The target is a polymerase beta nucleotidyltransferase domain-containing protein from the Parcubacteria group.

Target sequence: MLAKPLEFCRLKLMELTKEQKNEIKKIGDKYNLKLMIIHGSYATGKARPGSDLDVAVLGEKPTAFEVLMKIFGELEKVFGNSKERELDVKSLENADALFLYQVMKDSMLIYGSSFDYWQLKTFAIRNYWDHAPIFKLEEILLKKYLNQAKND

Starting binder: SELLKIMLKDLKKLLKEFEENVKKQENDDGSEDDNERKEKFFEEILRKMERFVKVRAREREEER

All structures and binding effects here come from computation, not from experiment.

What does K5→Q, in the binder's first helix, do?

Result: The variant scores level with the starting design, which remains the reference, the best design so far. Neither has a reliable pose, so contacts cannot tell us what removing this positive charge does.

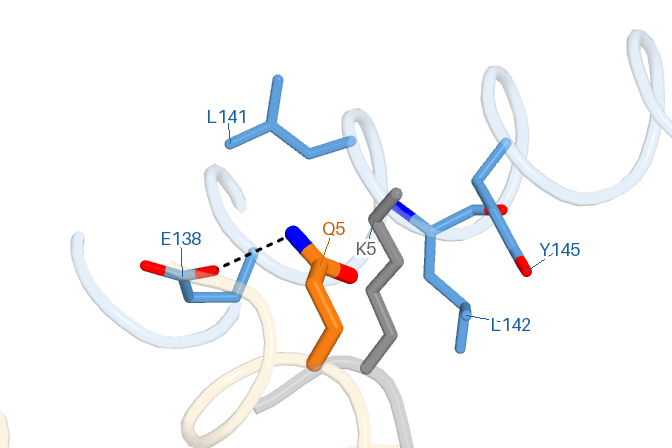
K5→Q with target E138, L141, L142 and Y145, showing the old side chain in gray, the new one in orange and target residues in blue. Throughout, dashed lines are the polar contacts of just the one model drawn; only those that persist from model to model count as bonds in the text.

How does L11→E fare, further along that helix?

Result: It scores below the reference. The model still cannot place the binder with confidence, so the cost of trading a hydrophobic side chain for a charged one has no clear structural explanation.

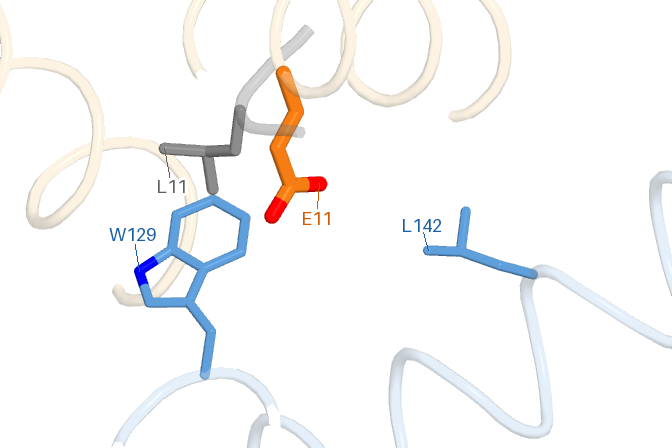
L11→E with target W129 and L142.

What about E26→D, near the end of the first helix?

Result: The score hardly moves, and the reference stays. Aspartate keeps the negative charge on a shorter side chain and finds no lasting contact with the target.

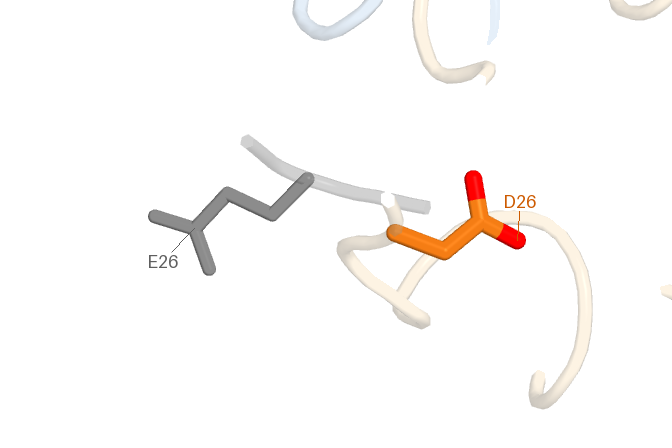
E26→D, with the old binder laid onto the new pose and no target residue close enough to draw.

What happens when K12→E reverses a charge in the first helix?

Result: This variant scores above the reference and replaces it. Where the starting design had no dependable pose, binder E12 now forms a salt bridge with target R126. Lysine would probably be repelled by that arginine, whereas glutamate may help fix the helix in place.

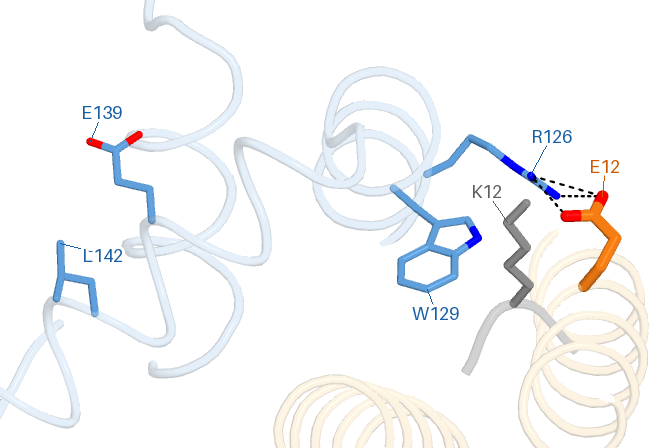
K12→E with target R126, W129, E139 and L142.

How does E19→N/D28→I/F42→Y do, spanning both helices and the loop between them?

Result: It scores far below the reference, and the pose becomes uncertain. Binder E19 had rested against target T122 and formed a salt bridge with R126, which neutral asparagine cannot do. Binder F42 had nestled among target K105, W118, K121 and I125, where an added hydroxyl may fit poorly. D28 had no stable contact. The blame cannot be assigned to one substitution.

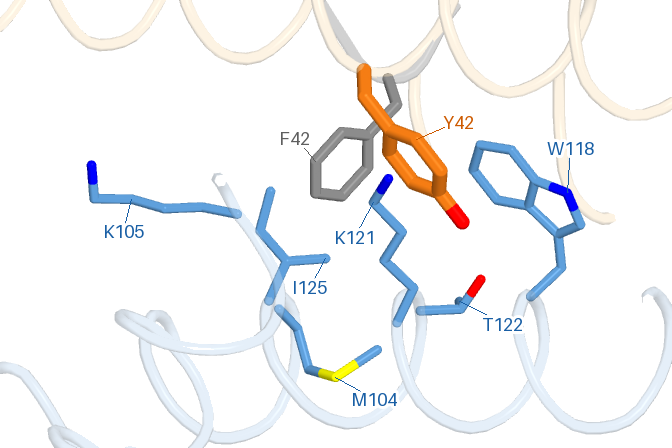
F42→Y laid onto the earlier pose, with target M104, K105, W118, K121, T122 and I125.

And V22→T/K38→R/L46→F, with one change in the first helix and two in the second?

Result: The score falls far below the reference, again without a trustworthy pose. Binder V22 had touched target W118 and Q119, K38 had leaned on W118, and L46 had lain against Y101 and K105. Any of these could have been disturbed.

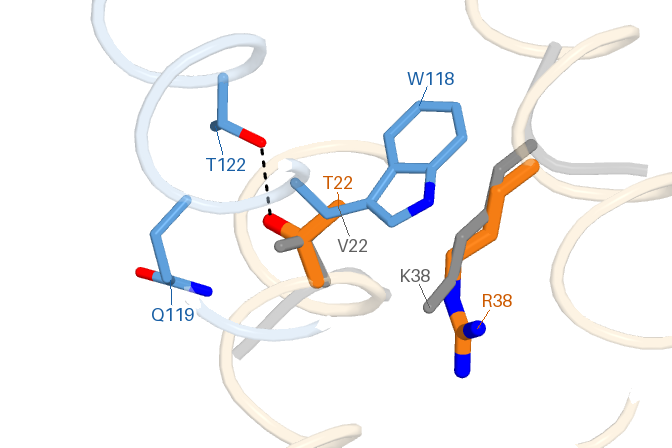
V22→T/K38→R with target W118, Q119 and T122.

What does L46→F do alone?

Result: It too scores far below the reference, so this substitution could account for the previous drop. Leucine fitted against target Y101 and K105, but with phenylalanine the binder has no convincing pose. A broad, rigid ring is probably the wrong shape for that space.

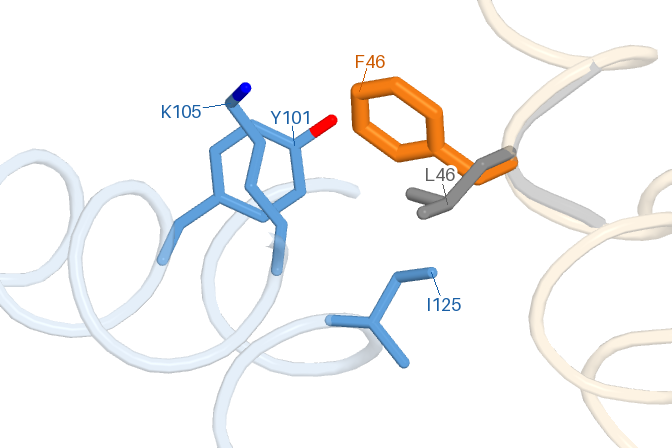
L46→F laid onto the earlier pose, with target Y101, K105 and I125.

What comes of shrinking a first-helix side chain with L8→A?

Result: The variant scores above the reference and is carried forward. Alanine touches target W129 just as leucine did, and binder E26 gains contact with target F115. Alanine favors helices and may let this one settle more comfortably, though the contacts do not establish that.

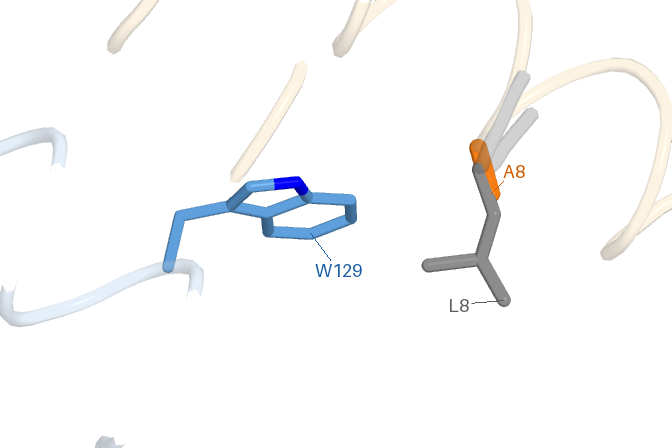
L8→A with target W129.

How does L11→I/V22→T/D29→E, in the first helix and loop, compare?

Result: It scores above the reference and becomes the new one. Binder I11 keeps leucine's hydrophobic contact with target W129. T22 stays against target W118 and trades valine's contact with Q119 for a hydrogen bond to T122. The longer E29 shifts a hydrogen bond from the backbone of target S114 to that of F115 and also lies against F115, which binder E26 lets go. The credit cannot be divided, but V22→T is evidently acceptable in this company.

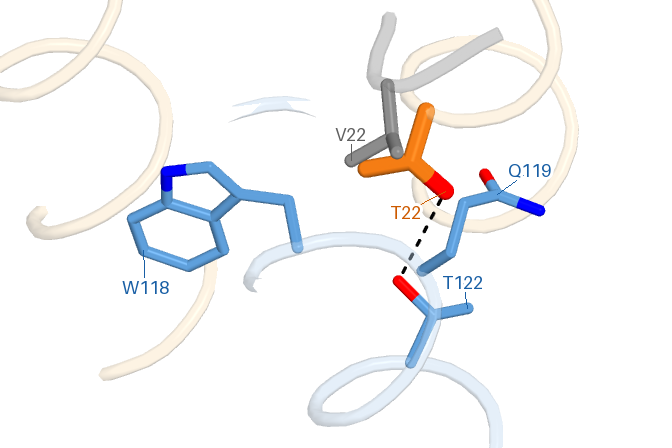
V22→T with target W118, Q119 and T122.

What if the second helix takes N35→E/K38→N/F41→V/F42→W?

Result: The combination scores above the reference, and all four substitutions are kept. Binder W42 retains phenylalanine's contacts with target K105, W118, K121 and I125, and adds a hydrogen bond to the K105 backbone, made possible by its ring NH. E35 preserves hydrogen bonds to target S114 and W118 and now also packs against W118. N38 still touches W118, while position 41 stays off the interface.

Elsewhere, binder T22 moves its hydrogen bond to target Q119 and E26 regains F115, while E19 loses T122 and Q25 loses its packing with F115. Fuller packing around target W118 is a plausible source of the gain, but no substitution is isolated.

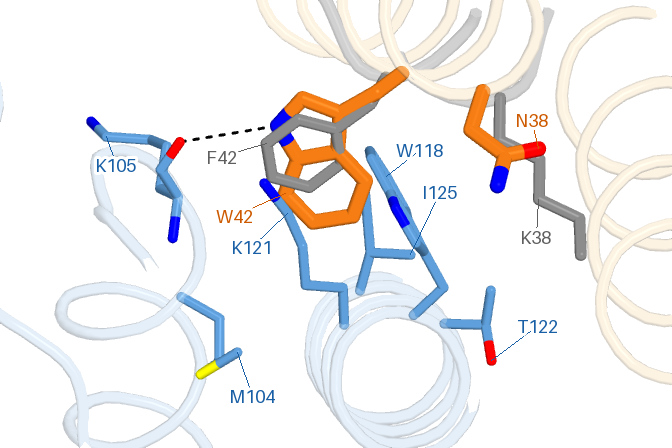
F42→W/K38→N with target M104, K105, W118, K121, T122 and I125.

Where does Q25→H/E39→Q/R56→L, spread over both helices, land?

Result: Below the reference. Binder position 25 still only grazes target F115, Q39 touches W118 as glutamate did, and L56 loses arginine's faint contact with P133 and K136. Such small differences do not readily explain the drop.

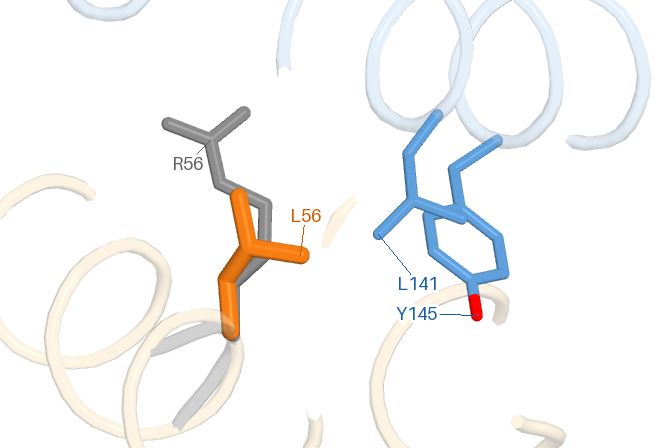
R56→L with target L141 and Y145, the old binder laid onto the new pose.

What is the effect of I11→N/E26→W/W42→M?

Result: This variant scores far below the reference. Binder M42 still reaches target W118, K121 and I125, but loses both the packing and the hydrogen bond with K105. N11 puts a polar amide against target W129, where a hydrophobic group had been. Either change could outweigh W26 spreading from target F115 to S113.

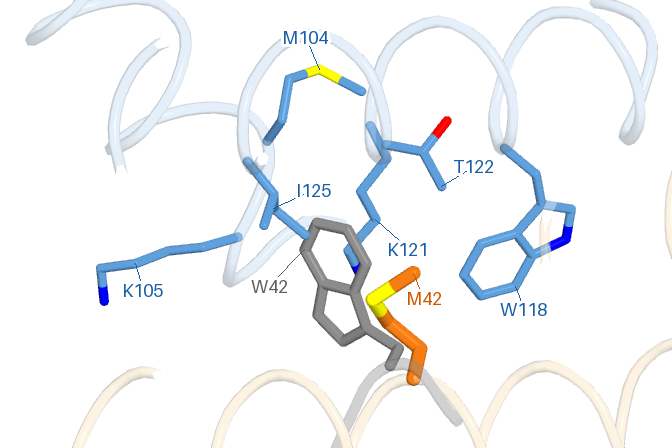
W42→M with target M104, K105, W118, K121, T122 and I125.

How about E26→D/E29→M/E39→I, in and around the loop?

Result: It scores below the reference. Both binder glutamates at 26 and 29 had rested on target F115, and neither replacement holds a contact. I39 stays on target W118, but binder T22 slips off it. Looser packing at this end of the interface may be the cause.

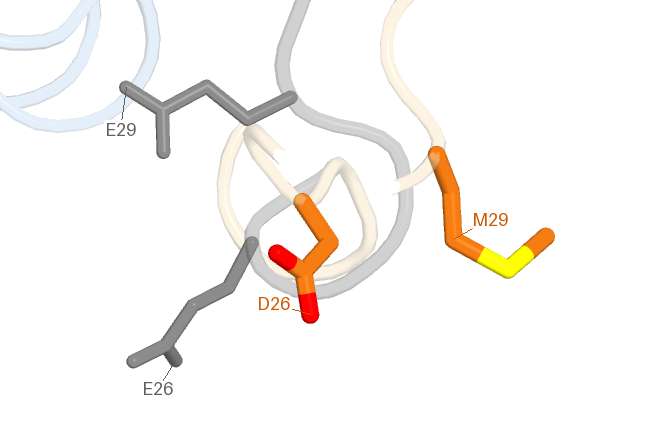
E29→M/E26→D, with the old binder laid onto the new pose and no target residue close enough to draw.

What does E61→L do, near the end of the second helix?

Result: The score is about even with the reference, which stays. Leucine reaches target L142 and Y145, where glutamate had no lasting partner. An extra hydrophobic contact at the periphery does not necessarily improve predicted binding.

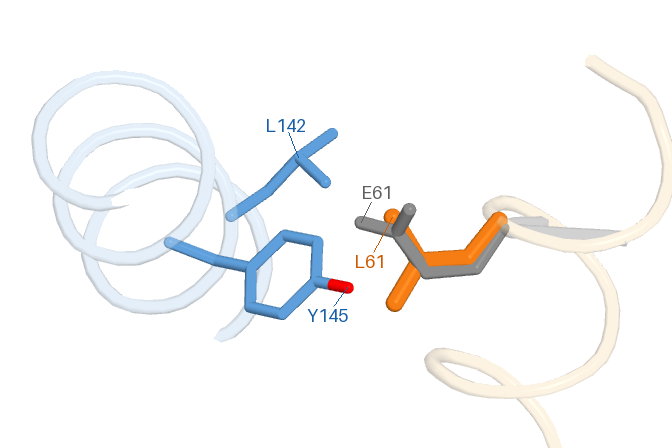
E61→L with target L142 and Y145, the old binder laid onto the new pose.

And G30→V, in the loop?

Result: There is no real change in score, so it is not kept. Glycine only brushed target S114, whereas valine packs against S114 and F115. Binder L15 also gains target I125, but W42 loses its hydrogen bond to K105. These shifts may cancel out.

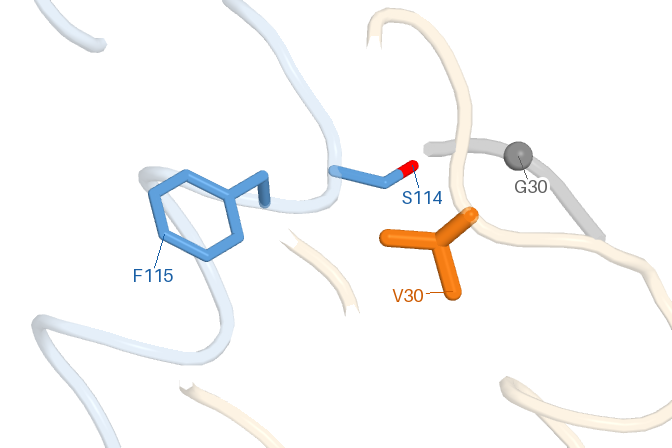
G30→V with target S114 and F115, the old binder laid onto the new pose.

Does R64→Q, at the binder's tail, matter?

Result: It scores much the same as the reference and is set aside. Neither side chain engages the target consistently, and a new contact between binder L15 and target I125 brings no evident benefit.

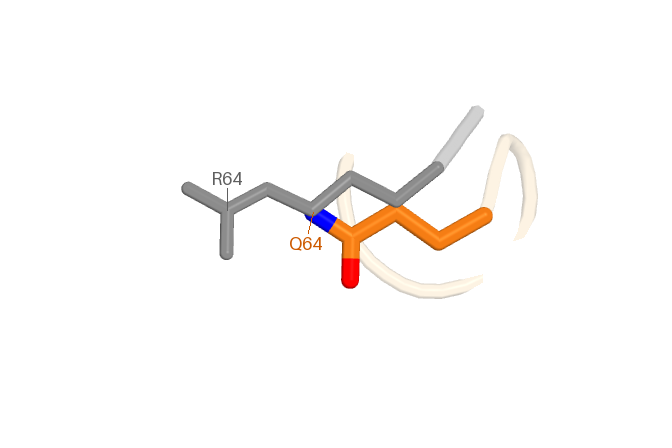
R64→Q, with the old binder laid onto the new pose and no target residue close enough to draw.

What follows from E12→R/E26→D/N38→L/W42→Y?

Result: The score drops far below the reference. Binder E12 had a salt bridge with target R126 and a hydrogen bond to W129, despite the like-charged D130 nearby. Arginine loses both and merely skims W129. Y42 keeps tryptophan's packing partners but not its hydrogen bond to target K105, while D26 and L38 retain contact with F115 and W118, respectively. The charge reversal is the likeliest culprit, given the earlier gain from K12→E, although it is not tested alone.

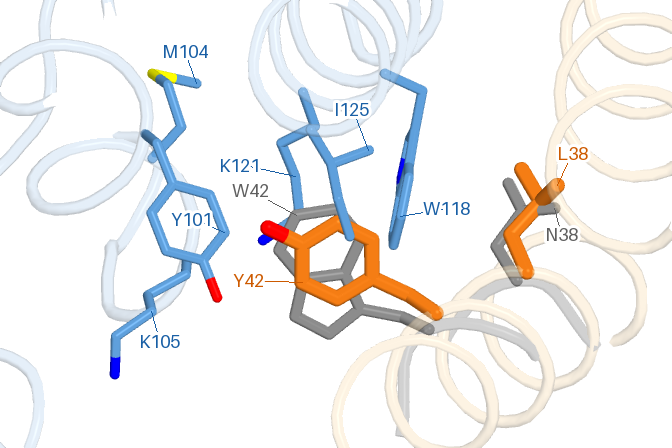
W42→Y/N38→L with target Y101, M104, K105, W118, K121 and I125, the old binder laid onto the new pose.

How does A8→E/E26→H/E39→R/F52→L perform across the two helices?

Result: It roughly ties with the reference, which is retained. Binder E8 and L52 both keep contact with target W129, and L52 adds F135. H26 and R39 have only glancing contact with target F115 and W118, where the glutamates had packed. These positions seem tolerant, unless gains and losses offset each other.

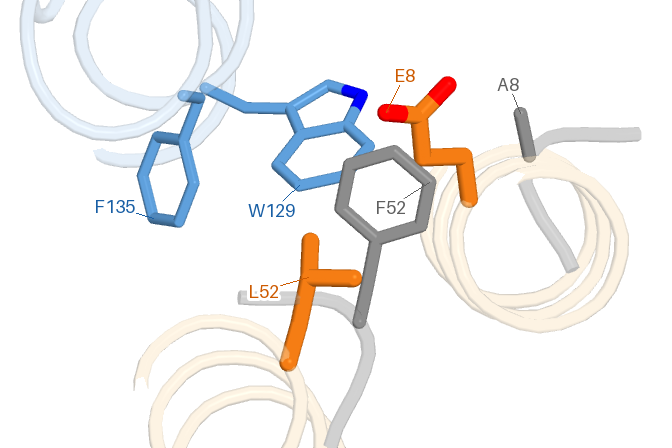
F52→L/A8→E with target W129 and F135.

What about K16→R/E29→D/L46→R/F52→R, which brings in three arginines?

Result: The variant scores on a par with the reference and is not adopted. Binder R16 sits near the like-charged target R126, D29 loses F115, and R52 takes over phenylalanine's contact with W129. R46 lies along target K105 despite their shared charge, but leaves Y101. Binder W42 picks up Y101 while losing its hydrogen bond to K105. Flexible arginine is tolerated at 46 in this combination, suggesting that phenylalanine's problem was shape more than size alone.

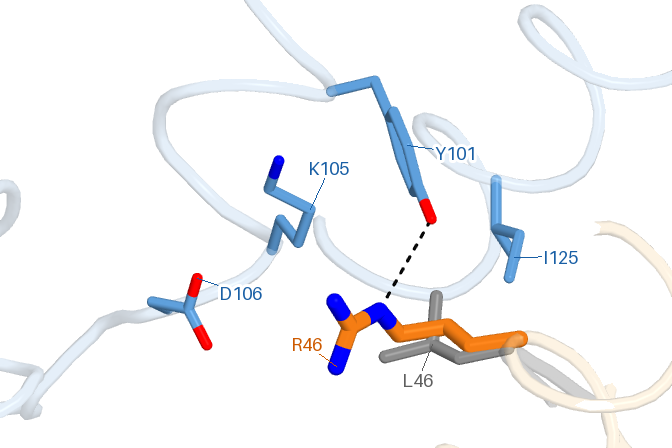
L46→R with target Y101, K105, D106 and I125.

The best design overall carries L8→A/L11→I/K12→E/V22→T/D29→E/N35→E/K38→N/F41→V/F42→W. It scores far above the starting design and has a confidently predicted interface.

Final binder: SELLKIMAKDIEKLLKEFEENTKKQENDEGSEDDEERNEKVWEEILRKMERFVKVRAREREEER

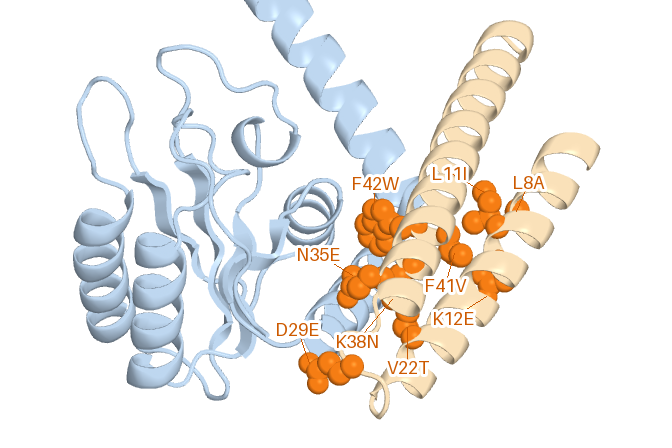
The final complex, with the target in pale blue, the binder in pale orange and side chains that differ from the start as orange spheres.

The predictions favor a binder whose two helices cover target W118, I125 and W129, with acidic side chains facing R126. Glutamate at binder position 12 has the most direct support, and E19 meets the same arginine. Binder A8, I11, L15, M49 and F52 surround target W129, with a hydrophobic residue apparently preferred at 11 and more freedom at 8 and 52.

In the middle, the models favor tryptophan at binder position 42, among target K105, W118, K121 and I125, supported by I45 and L46. Binder F18, T22, E35, N38 and E39 gather around target W118, with T22 and E35 also supplying hydrogen bonds, while E26 and E29 reach target F115.

The predictions argue against phenylalanine at binder position 46, a positive charge at 12 and glutamate at 11. Tyrosine or methionine at 42 and asparagine at 11 or 19 are also suspect, though each appears only alongside other substitutions. Extra packing from positions 30 and 61 offers little predicted gain.